Mutations in a minibinder against a Mortierella alpina dienelactone hydrolase domain-containing protein

The starting design was a 63-residue minibinder that lay along a β-strand of its target, a dienelactone hydrolase domain-containing protein from Mortierella alpina. All structures and binding effects described here were computed, not measured.

Target sequence: MGDGSKVMAWINAHGDYKKNHIDEIIRVAVEDLRKAGCTTFSIFGQCWGALMAVKAASEADSLFLAAGGPHPSFINIDAVKDVRAPLVLLASKDEADMIPVIESVKGKNFPVESFHSRFDNMHHGWTGGRGDWTQPEQFKAGLEAVDQLGAYFAKVATHAESKL

Starting design: MVRDRFVNADSWEEVRRLAREADAEFGSEFAVASDDPEGRPVLYAVFFDEDGRVVERVRITVR

Computed backbone of the complex, before any changes:
């Protein structure tokens, strides 16, 4: 998925959380993980997928401990207004400032503070289809993004377990 | 038909390569992150084709 107009056409035709059954697809993924013995859940996606993660974490019966992802698209204050979990947002140089979004959810008093970082030397899509990890800078930044995301998910999972 | 794959990756570099190979289809991906019974990170990634159908679900455990 490399053409910007092609990506937008796909999202418009197929990318609606309810109409395109993304919510059901996510439920199947959670069920499969439960059957494998998994007990804590966080969700992320890249680009458009970050919006799907936020929408899943905005469900009234959401079980997700955190939501977000790298180079998030469509994430603004309105998009996160009903989220029930802290956010993890890893921006490239091409996304708007995520700090206002993070601040807008502080009043929800999540047990773990939302996390934001910004990769000013990376472009939108660098962790996915528009990335070239044969380039040392992109590879290193990609691994750093994965490490930051994984560390954040481990943090929220550890906190949830300590409250039991 | 949706293909299910279960993969044990030896490193985060391998996880990224597997995700890029799967991302060669149209559509974006998202993943649910969890822990397995031994507390290791597990990812469950979902990929779509150009018609909006799920074409692959990949469960990845990192060692």
């Amino acid at each position: 998925m490399g053409d910007g107009s092609k990506v937008m056409a796909w999202i418009n035709a197929h990318g609606d959380y309810k109409k395109n059954h993304i919510d059901e697809i996510i439920r199947v993924a959670v069920e499969d993980l439960r059957k494998a013995g998994c007990t804590t859940f966080s969700i992320f996606g890249q680009c458009w997928g970050a919006l799907m993660a936020v929408k899943a974490a905005s469900e009234a019966d959401s079980l997700f401990l955190a939501a977000g992802g790298p180079h998030p698209s469509f994430i603004n204050i309105d998009a996160v207004k009903d989220v029930r979990a802290p956010l993890v947002l890893l921006a490239s140089k091409d996304e708007a400032d995520m700090i206002p979004v993070i601040e807008s959810v502080k009043g929800k008093n999540f047990p773990v503070e939302s996390f934001h970082s910004r990769f000013d030397n990376m472009h939108h899509g660098w962790t996915g289809g528009r990335g070239d990890w044969t380039q040392p800078e992109q590879f290193k930044a990609g691994l750093e993004a994965v490490d930051q995301l994984g560390a954040y998910f481990a943090k929220v999972a550890t906190h949830a377990e300590s409250k039991l | 038909m949706v293909r299910d794959r279960f993969v044990n990756a030896d490193s985060w570099e391998e996880v990224r390569r597997l995700a890029r190979e799967a991302d060669a289809e149209f559509g974006s991906e998202f993943a649910v992150a969890s822990d397995d019974p031994e507390g290791r990170p597990v990812l469950y990634a979902v990929f779509f084709d150009e018609d909006g159908r799920v074409v692959e679900r990949v469960r990845i455990t990192v060692r």

The binder's second strand paired with the target through backbone hydrogen bonds, from Ala31 to target Phe44 and from Ala33 to target Ser42. Binder Phe30, Val32, Tyr44 and Phe48 lined the target helix bearing Ile22 to Leu33, while the binder's first helix met target Trp133, Phe139 and Val146. Each variant was made by mutating the incumbent, the best binder design up to that point.

1. Arg16Ser was paired with Phe30Tyr. Arg16 had hydrogen-bonded to the backbone of target Thr127 and Gly128 and touched Trp133; Phe30 had contacted target Ile22, Ile25, Ile26 and Trp48. Our model suggested that the pair hardly affected recognition of the target, and the incumbent stayed. Ser16 kept only target Trp133, and Tyr30 kept target Ile22 and Trp48, so the arginine's hydrogen bonds appeared dispensable.

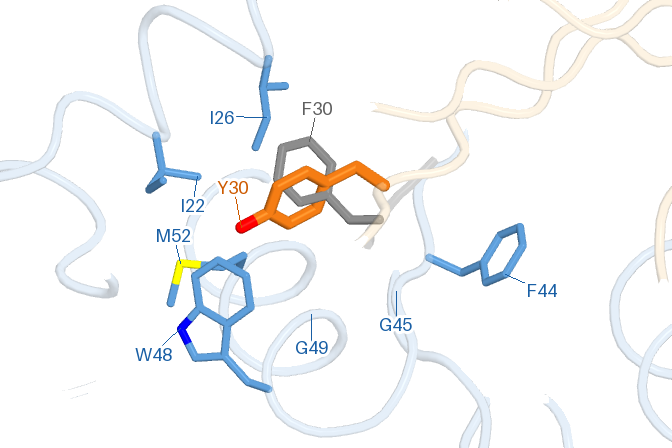
Phe30Tyr among target Ile22, Ile26 and Trp48, with the old side chain gray, the new one orange and target residues blue. The close-ups each come from a single predicted structure, whose polar contacts are dashed; the text goes by what most predictions agree on, which may be fewer bonds.

2. Glu13Gly and Tyr44Trp replaced a glutamate touching target Phe139 and a tyrosine lying against target Ala29, Asp32 and Leu33. Next to the incumbent, this variant was predicted to bind about equally well and was not kept. Gly13 only grazed target Leu143. Trp44 preserved the tyrosine's contacts, including a hydrogen bond to target Asp32, probably because it too combines an aromatic ring with a donor.

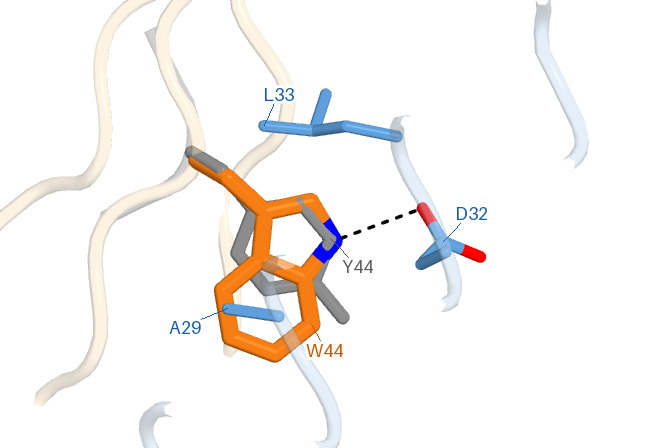
Tyr44Trp beside target Ala29, Asp32 and Leu33.

3. Tyr44Ile changed the same tyrosine, and Glu50Arg changed a loop residue whose backbone bonded to target His14. The pair presumably made the binder inferior to the incumbent in predicted binding, and was dropped. The variant could not be placed reliably on the target, so no contacts explained the decline.

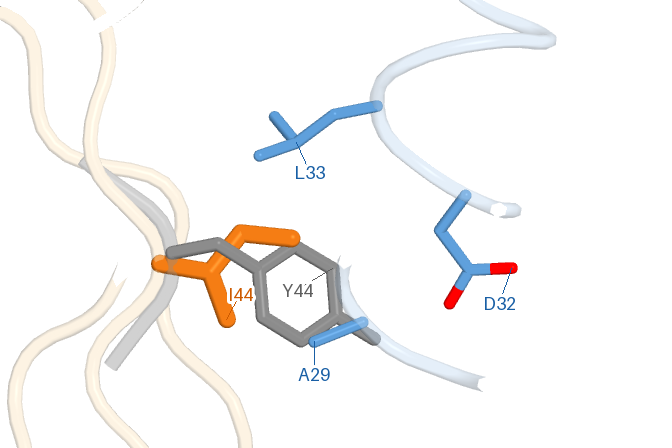
Tyr44Ile beside target Ala29, Asp32 and Leu33.

4. Glu13Asp shortened the helix residue touching target Phe139, and Pro37Val altered a loop contact with target Gly37. Our model suggested little effect on recognition, and the incumbent stood. Asp13 had no persistent partner, while Val37 still met target Gly37, implying that the glutamate's contact contributed little.

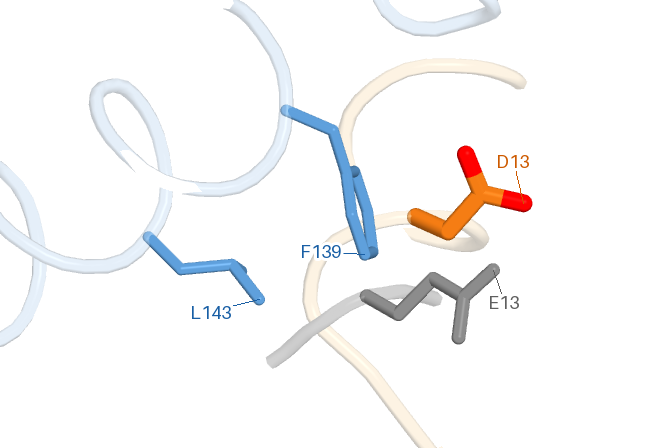
Glu13Asp near target Phe139 and Leu143.

5. Asp23Glu and Phe26Ile altered loop residues that had, respectively, brushed target Gly129 and rested on target Lys6. The variant was predicted to bind about as well as the incumbent and was set aside. Glu23 grazed target Gln46 and Ile26 met target Met1, apparently trading one peripheral contact for another.

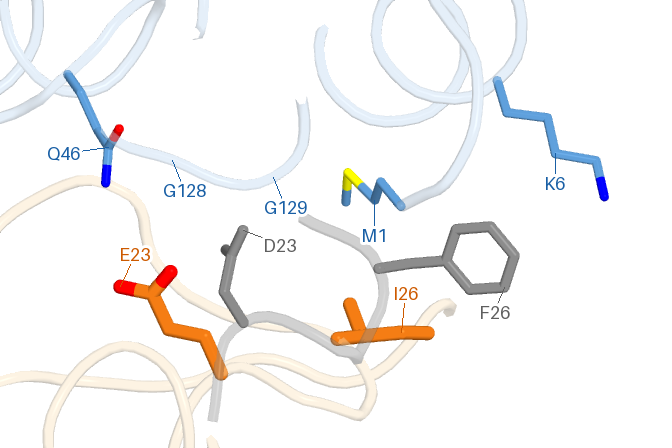
Phe26Ile and Asp23Glu with target Met1, Lys6, Gln46 and Gly129.

6. Tyr44Leu replaced the tyrosine bonded to target Asp32, and Phe48Tyr added a hydroxyl to a third-strand ring among target Trp10, Ile22, Ile25 and Trp48. In modelled binding, the pair left the binder inferior to the incumbent and was rejected. No dependable bound structure emerged. A hydroxyl may have been unwelcome in such nonpolar surroundings, but this variant alone could not assign blame.

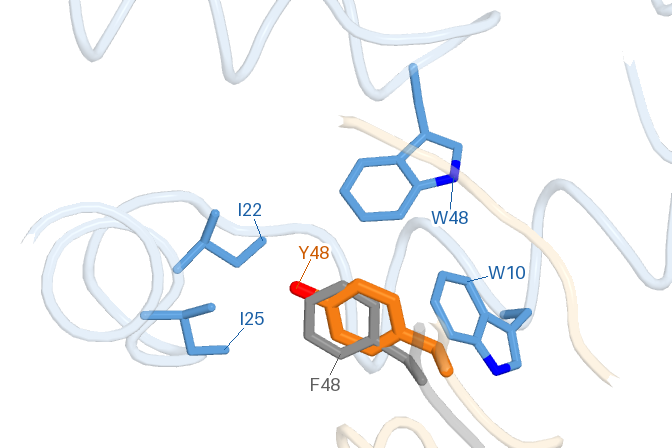
Phe48Tyr among target Trp10, Ile22, Ile25 and Trp48.

7. Arg16Trp and Phe30Tyr replaced the arginine bonded to target Thr127 and Gly128 and the phenylalanine against the target's isoleucine cluster. Our model suggested essentially unchanged recognition, and neither was retained. Trp16 reached widely, touching target Phe44, Pro70, Trp133, Val146 and Leu149 and bonding to the Thr127 backbone. Losses may have offset this: Tyr30 lacked target Ile25 and Trp48, Glu13 left target Phe139, and Val32 left target Phe41.

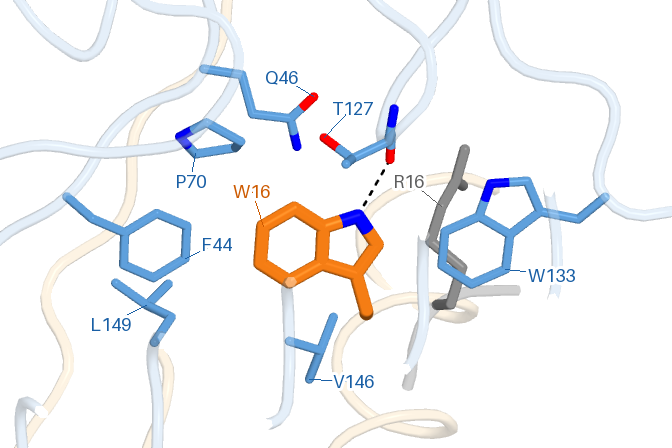
Arg16Trp among target Phe44, Pro70, Thr127, Trp133 and Val146.

8. Ser28Gly, Phe30Tyr and Glu50Asn were combined. Ser28 and Phe30 had both touched target Trp48, and the Glu50 backbone had bonded to target His14. Next to the incumbent, the variant was predicted to bind worse and was discarded. Its position on the target was uncertain. Phe30Tyr had been tolerated in variants 1 and 7, hinting at the other mutations or the combination.

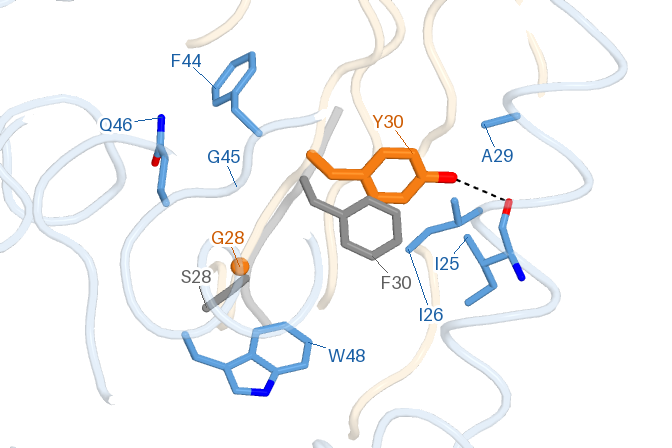
Phe30Tyr and Ser28Gly with target Ile25, Ile26, Gln46 and Trp48.

9. Ala31Ile, Tyr44Ile and Asp49Tyr changed residues hydrogen-bonded to target Phe44, Asp32 and Trp10, respectively. Together they presumably made the binder inferior in computed binding, and the incumbent remained. No trustworthy complex was obtained. Isoleucine may have crowded the strand pairing at binder position 31, although Tyr44Ile had also featured in the decline of variant 3.

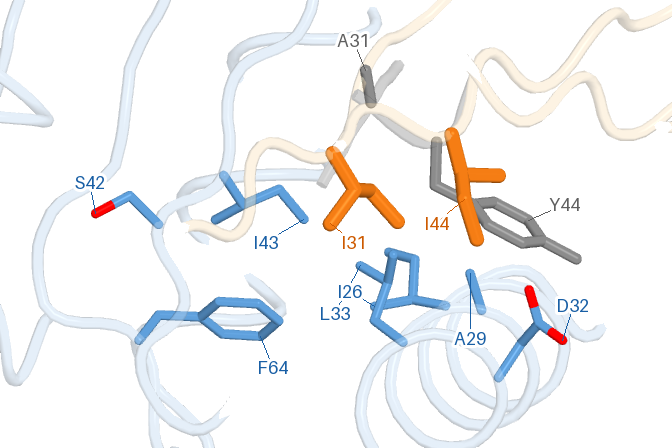
Tyr44Ile and Ala31Ile with target Ala29, Asp32, Leu33, Ser42 and Ile43.

10. Tyr44Leu and Phe48Leu replaced third-strand aromatics, the first on target Ala29, Asp32 and Leu33, the second on target Trp10, Ile22, Ile25 and Trp48. Our model suggested that the pair greatly enhanced recognition, and this variant became the incumbent. Leu44 kept target Ala29 and Leu33, Leu48 kept both tryptophans, and binder Leu43 newly reached target Phe44. Several contacts vanished, including the bond to target Asp32, so the smaller side chains perhaps helped by letting the sheet settle. Variant 6 differed only at position 48, where leucine was thus favored over tyrosine alongside Leu44.

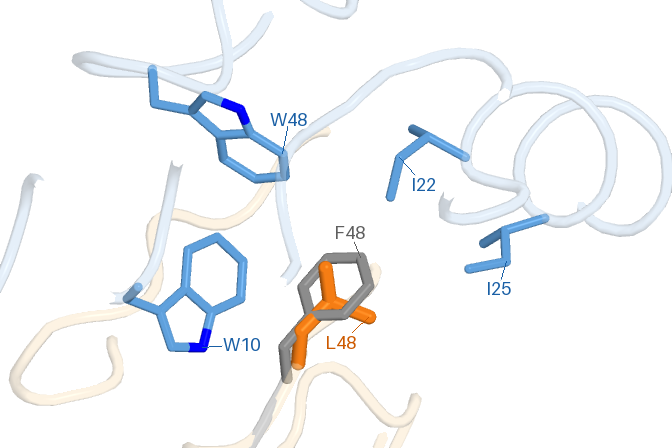
Phe48Leu among target Trp10, Ile22, Ile25 and Trp48.

11. Phe30Val shrank the side chain against target Ile22, Ile25, Ile26 and Trp48, while Ala31Leu enlarged the residue paired with target Phe44. The variant was predicted to bind far worse than the incumbent and was rejected. It found no convincing placement. A cavity at binder position 30 or crowding at 31 was plausible, but neither was isolated.

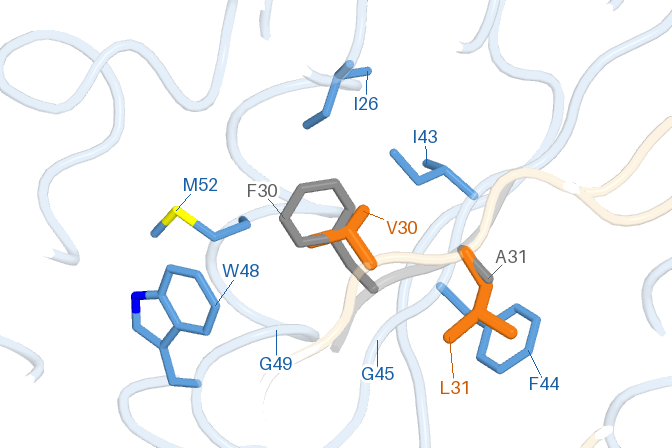
Phe30Val and Ala31Leu with target Ile26, Ile43, Phe44 and Trp48.

12. Glu29Asn and Asp35Arg removed acids from the second strand. Glu29 had hydrogen-bonded to target Gln46, and Asp35 had sat near the like charge of target Glu161. In predicted binding, the pair made the binder superior to the incumbent, which it replaced. Arg35 formed a salt bridge with target Glu161, bonded to Thr158 and lay against Ala157, whereas Asn29 made only glancing contacts. Turning repulsion into attraction was a likely reason, though the mutations were not tested separately.

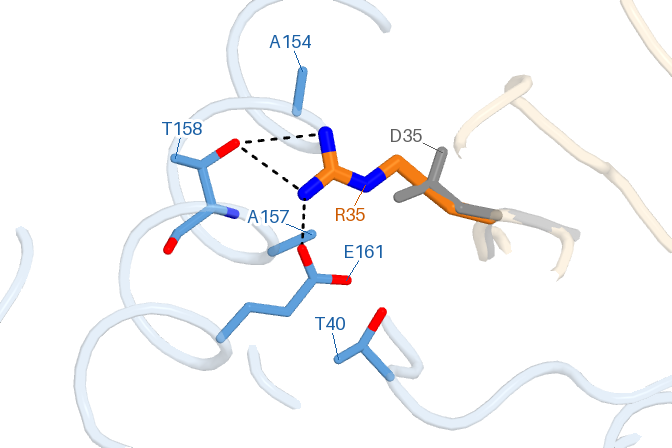
Asp35Arg beside target Ala157, Thr158 and Glu161.

13. Arg16Met was paired with Ser28Gly. In the incumbent, Arg16 bonded to the backbone of target Trp126 and touched Trp133, Gly142 and Val146, while Ser28 touched target Trp10 and Trp48. Our model suggested enhanced recognition, and both were carried forward. Met16 lay against target Thr127, Trp133 and Val146, Gly28 only skimmed its tryptophan neighbors, and binder Asn29 gained a hydrogen bond to target Gln46. Methionine may have suited the largely nonpolar patch, or glycine may have let the strand adjust.

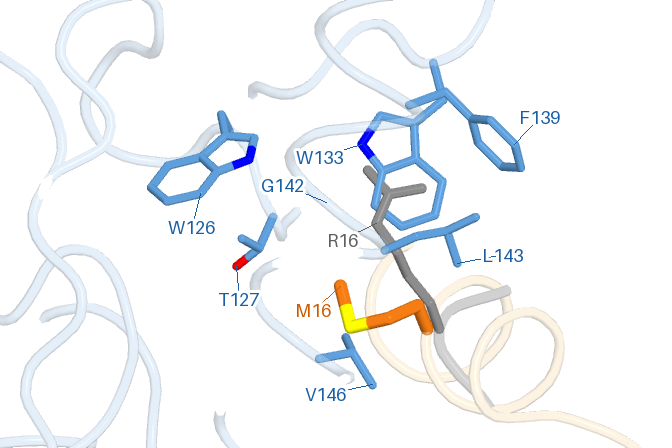
Arg16Met among target Trp126, Thr127, Trp133 and Val146.

14. Arg35Trp replaced the partner of target Glu161, and Val46Gln replaced a third-strand residue grazing target Ile25 and Ala29. Next to the incumbent, the variant was expected to bind worse and was dropped. Trp35 rested on target Phe153, Ala154 and Ala157, and Gln46 bonded to the backbone of target Ile25. These contacts apparently did not repay the lost salt bridges from Arg35 to target Glu161 and from binder Arg57 to target Asp32.

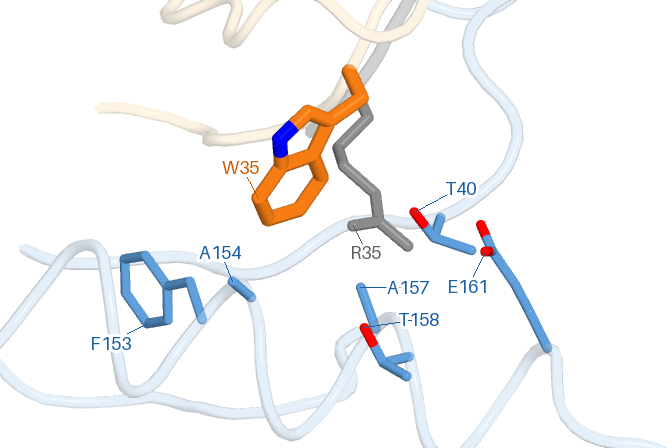
Arg35Trp beside target Phe153, Ala154, Ala157 and Glu161.

15. Arg20Met changed a helix residue bonded to the backbone of target Gly128 and Gly131, and Glu50Tyr changed one whose backbone bonded to target His14. The pair presumably left the binder on par with the incumbent in modelled binding, and was not adopted. Met20 lay along the same target loop and Trp133, so packing perhaps substituted for hydrogen bonding. Tyr50 scarcely reached target Trp10 and His14.

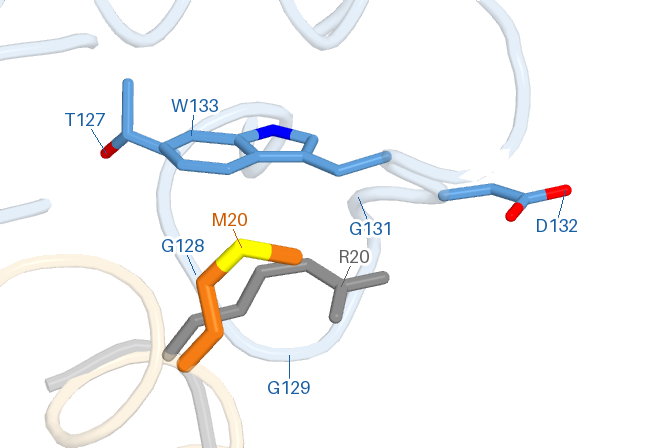
Arg20Met beside target Thr127, Gly128, Gly131 and Trp133.

16. Ser34Tyr was combined with Asp51Asn. Ser34 had touched target Cys38 and Phe41 and bonded to the Thr40 backbone; the Asp51 backbone had bonded to target His14. Our model suggested that the pair severely hindered recognition, and the incumbent stayed. Asn51 kept its bond, whereas Tyr34 lost the serine's and reached target Leu33. Binder Val32 lost its packing against that leucine, as did Ala33 against target Ser42 and Phe44, suggesting that the bulky ring disturbed the paired strands.

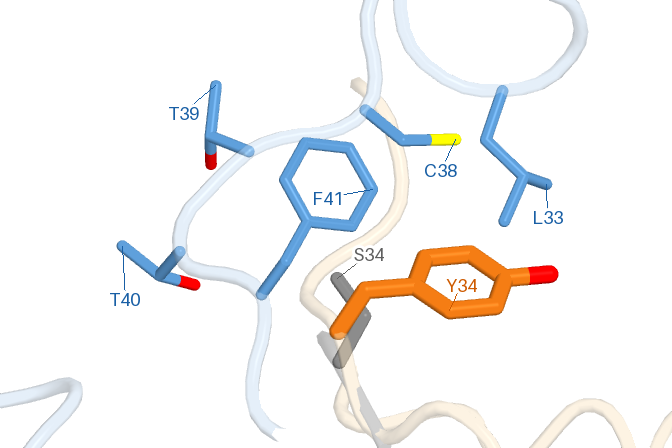
Ser34Tyr among target Leu33, Cys38, Thr40 and Phe41.

17. Ala24Thr, Phe30Met and Val42Leu came together. Ala24 and Val42 had lightly touched target Gly129 and Leu33, respectively, and Phe30 had occupied the isoleucine cluster. The variant was predicted to bind worse than the incumbent and was not kept. Met30 lost target Ile25 but gained Met52, Leu42 met target Leu33 and Cys38, and Thr24 brushed target Met1. A flexible chain may have filled the site less well than a ring, although the other mutations could have contributed.

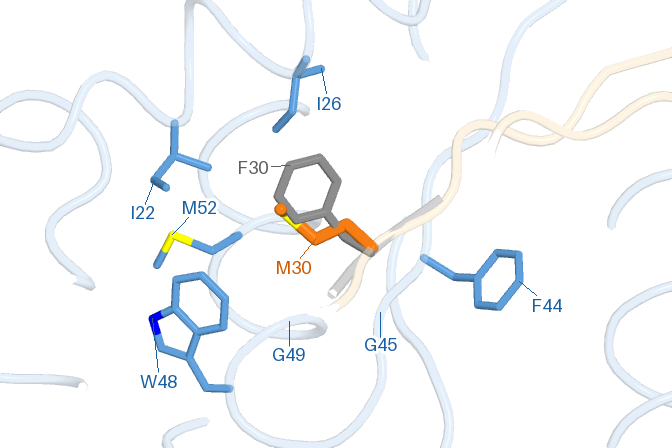
Phe30Met among target Ile22, Ile26, Trp48 and Met52.

18. Glu13Leu, Ala19Met and Phe26Pro altered the first helix and the following loop. Glu13 had touched target Phe139, while the others lacked stable partners in the incumbent. In computed binding, the mutations made the binder superior, and the variant became the incumbent. Leu13 nestled among target Trp133, Phe139 and Leu143, Met19 reached target Phe44, and Pro26 met target Trp10. Binder Glu25 also gained a salt bridge to target Arg130. Added nonpolar burial and a reshaped loop may both have helped.

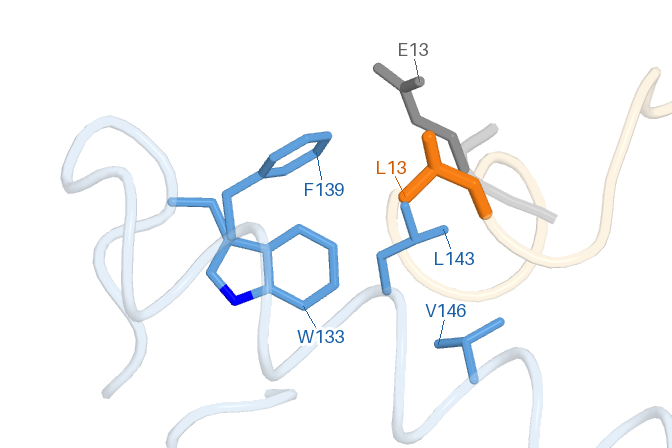
Glu13Leu among target Trp133, Phe139, Leu143 and Val146.

19. Pro26Ile, Val54Thr and Arg59Glu replaced residues that had, respectively, rested on target Trp10, touched target Ile25 and grazed target Asp32, Leu33 and Ala36. Our model suggested that they hindered recognition, and the incumbent was retained. Ile26 had no lasting contact, Thr54 barely reached target Ile25, and binder Glu25 lost its salt bridge. Glu59 lay on target Leu33. A loosened loop, weaker nonpolar packing or an acid near target Asp32 could each have been responsible.

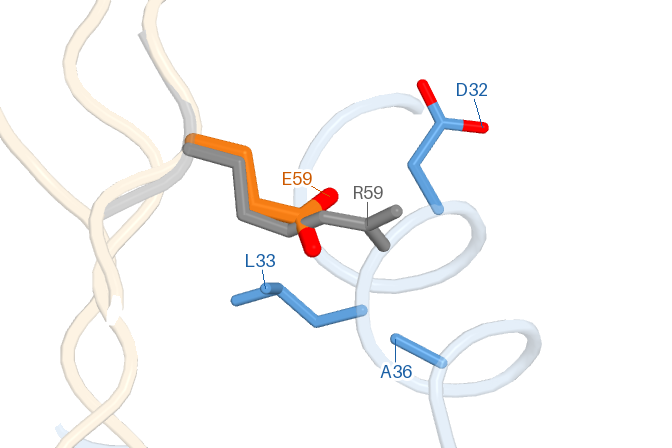
Arg59Glu beside target Asp32, Leu33 and Ala36.

The best design overall was variant 18, carrying Glu13Leu, Arg16Met, Ala19Met, Phe26Pro, Ser28Gly, Glu29Asn, Asp35Arg, Tyr44Leu and Phe48Leu. It was predicted to bind far better than the starting design, with a confidently modelled interface.

Final design: MVRDRFVNADSWLEVMRLMREADAEPGGNFAVASRDPEGRPVLLAVFLDEDGRVVERVRITVR

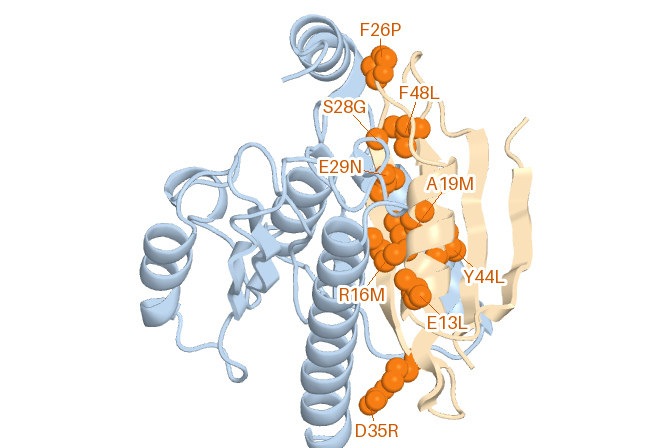
The final complex, with the target pale blue, the binder pale orange and side chains that differ from the start as orange spheres.

The predictions favored a binder strand paired with target Ser42 to Phe44, with small residues at binder positions 31, 33 and 34, and with Phe30 and Val32 against the target's hydrophobic surface. Around it, they favored leucines at binder positions 44 and 48, arginine at 35 opposite target Glu161, and a nonpolar helix face of Trp12, Leu13, Met16 and Met19 over target Phe44, Trp133, Phe139 and Val146. Binder Pro26, Gly28 and Asn29 suited the region near target Trp10 and Gln46. Because mutations came in groups, these preferences applied to combinations. The predictions disfavored variants with bulk at binder position 31 or 34, valine or methionine at 30, isoleucine at 44, tyrosine at 48, or tryptophan in place of Arg35.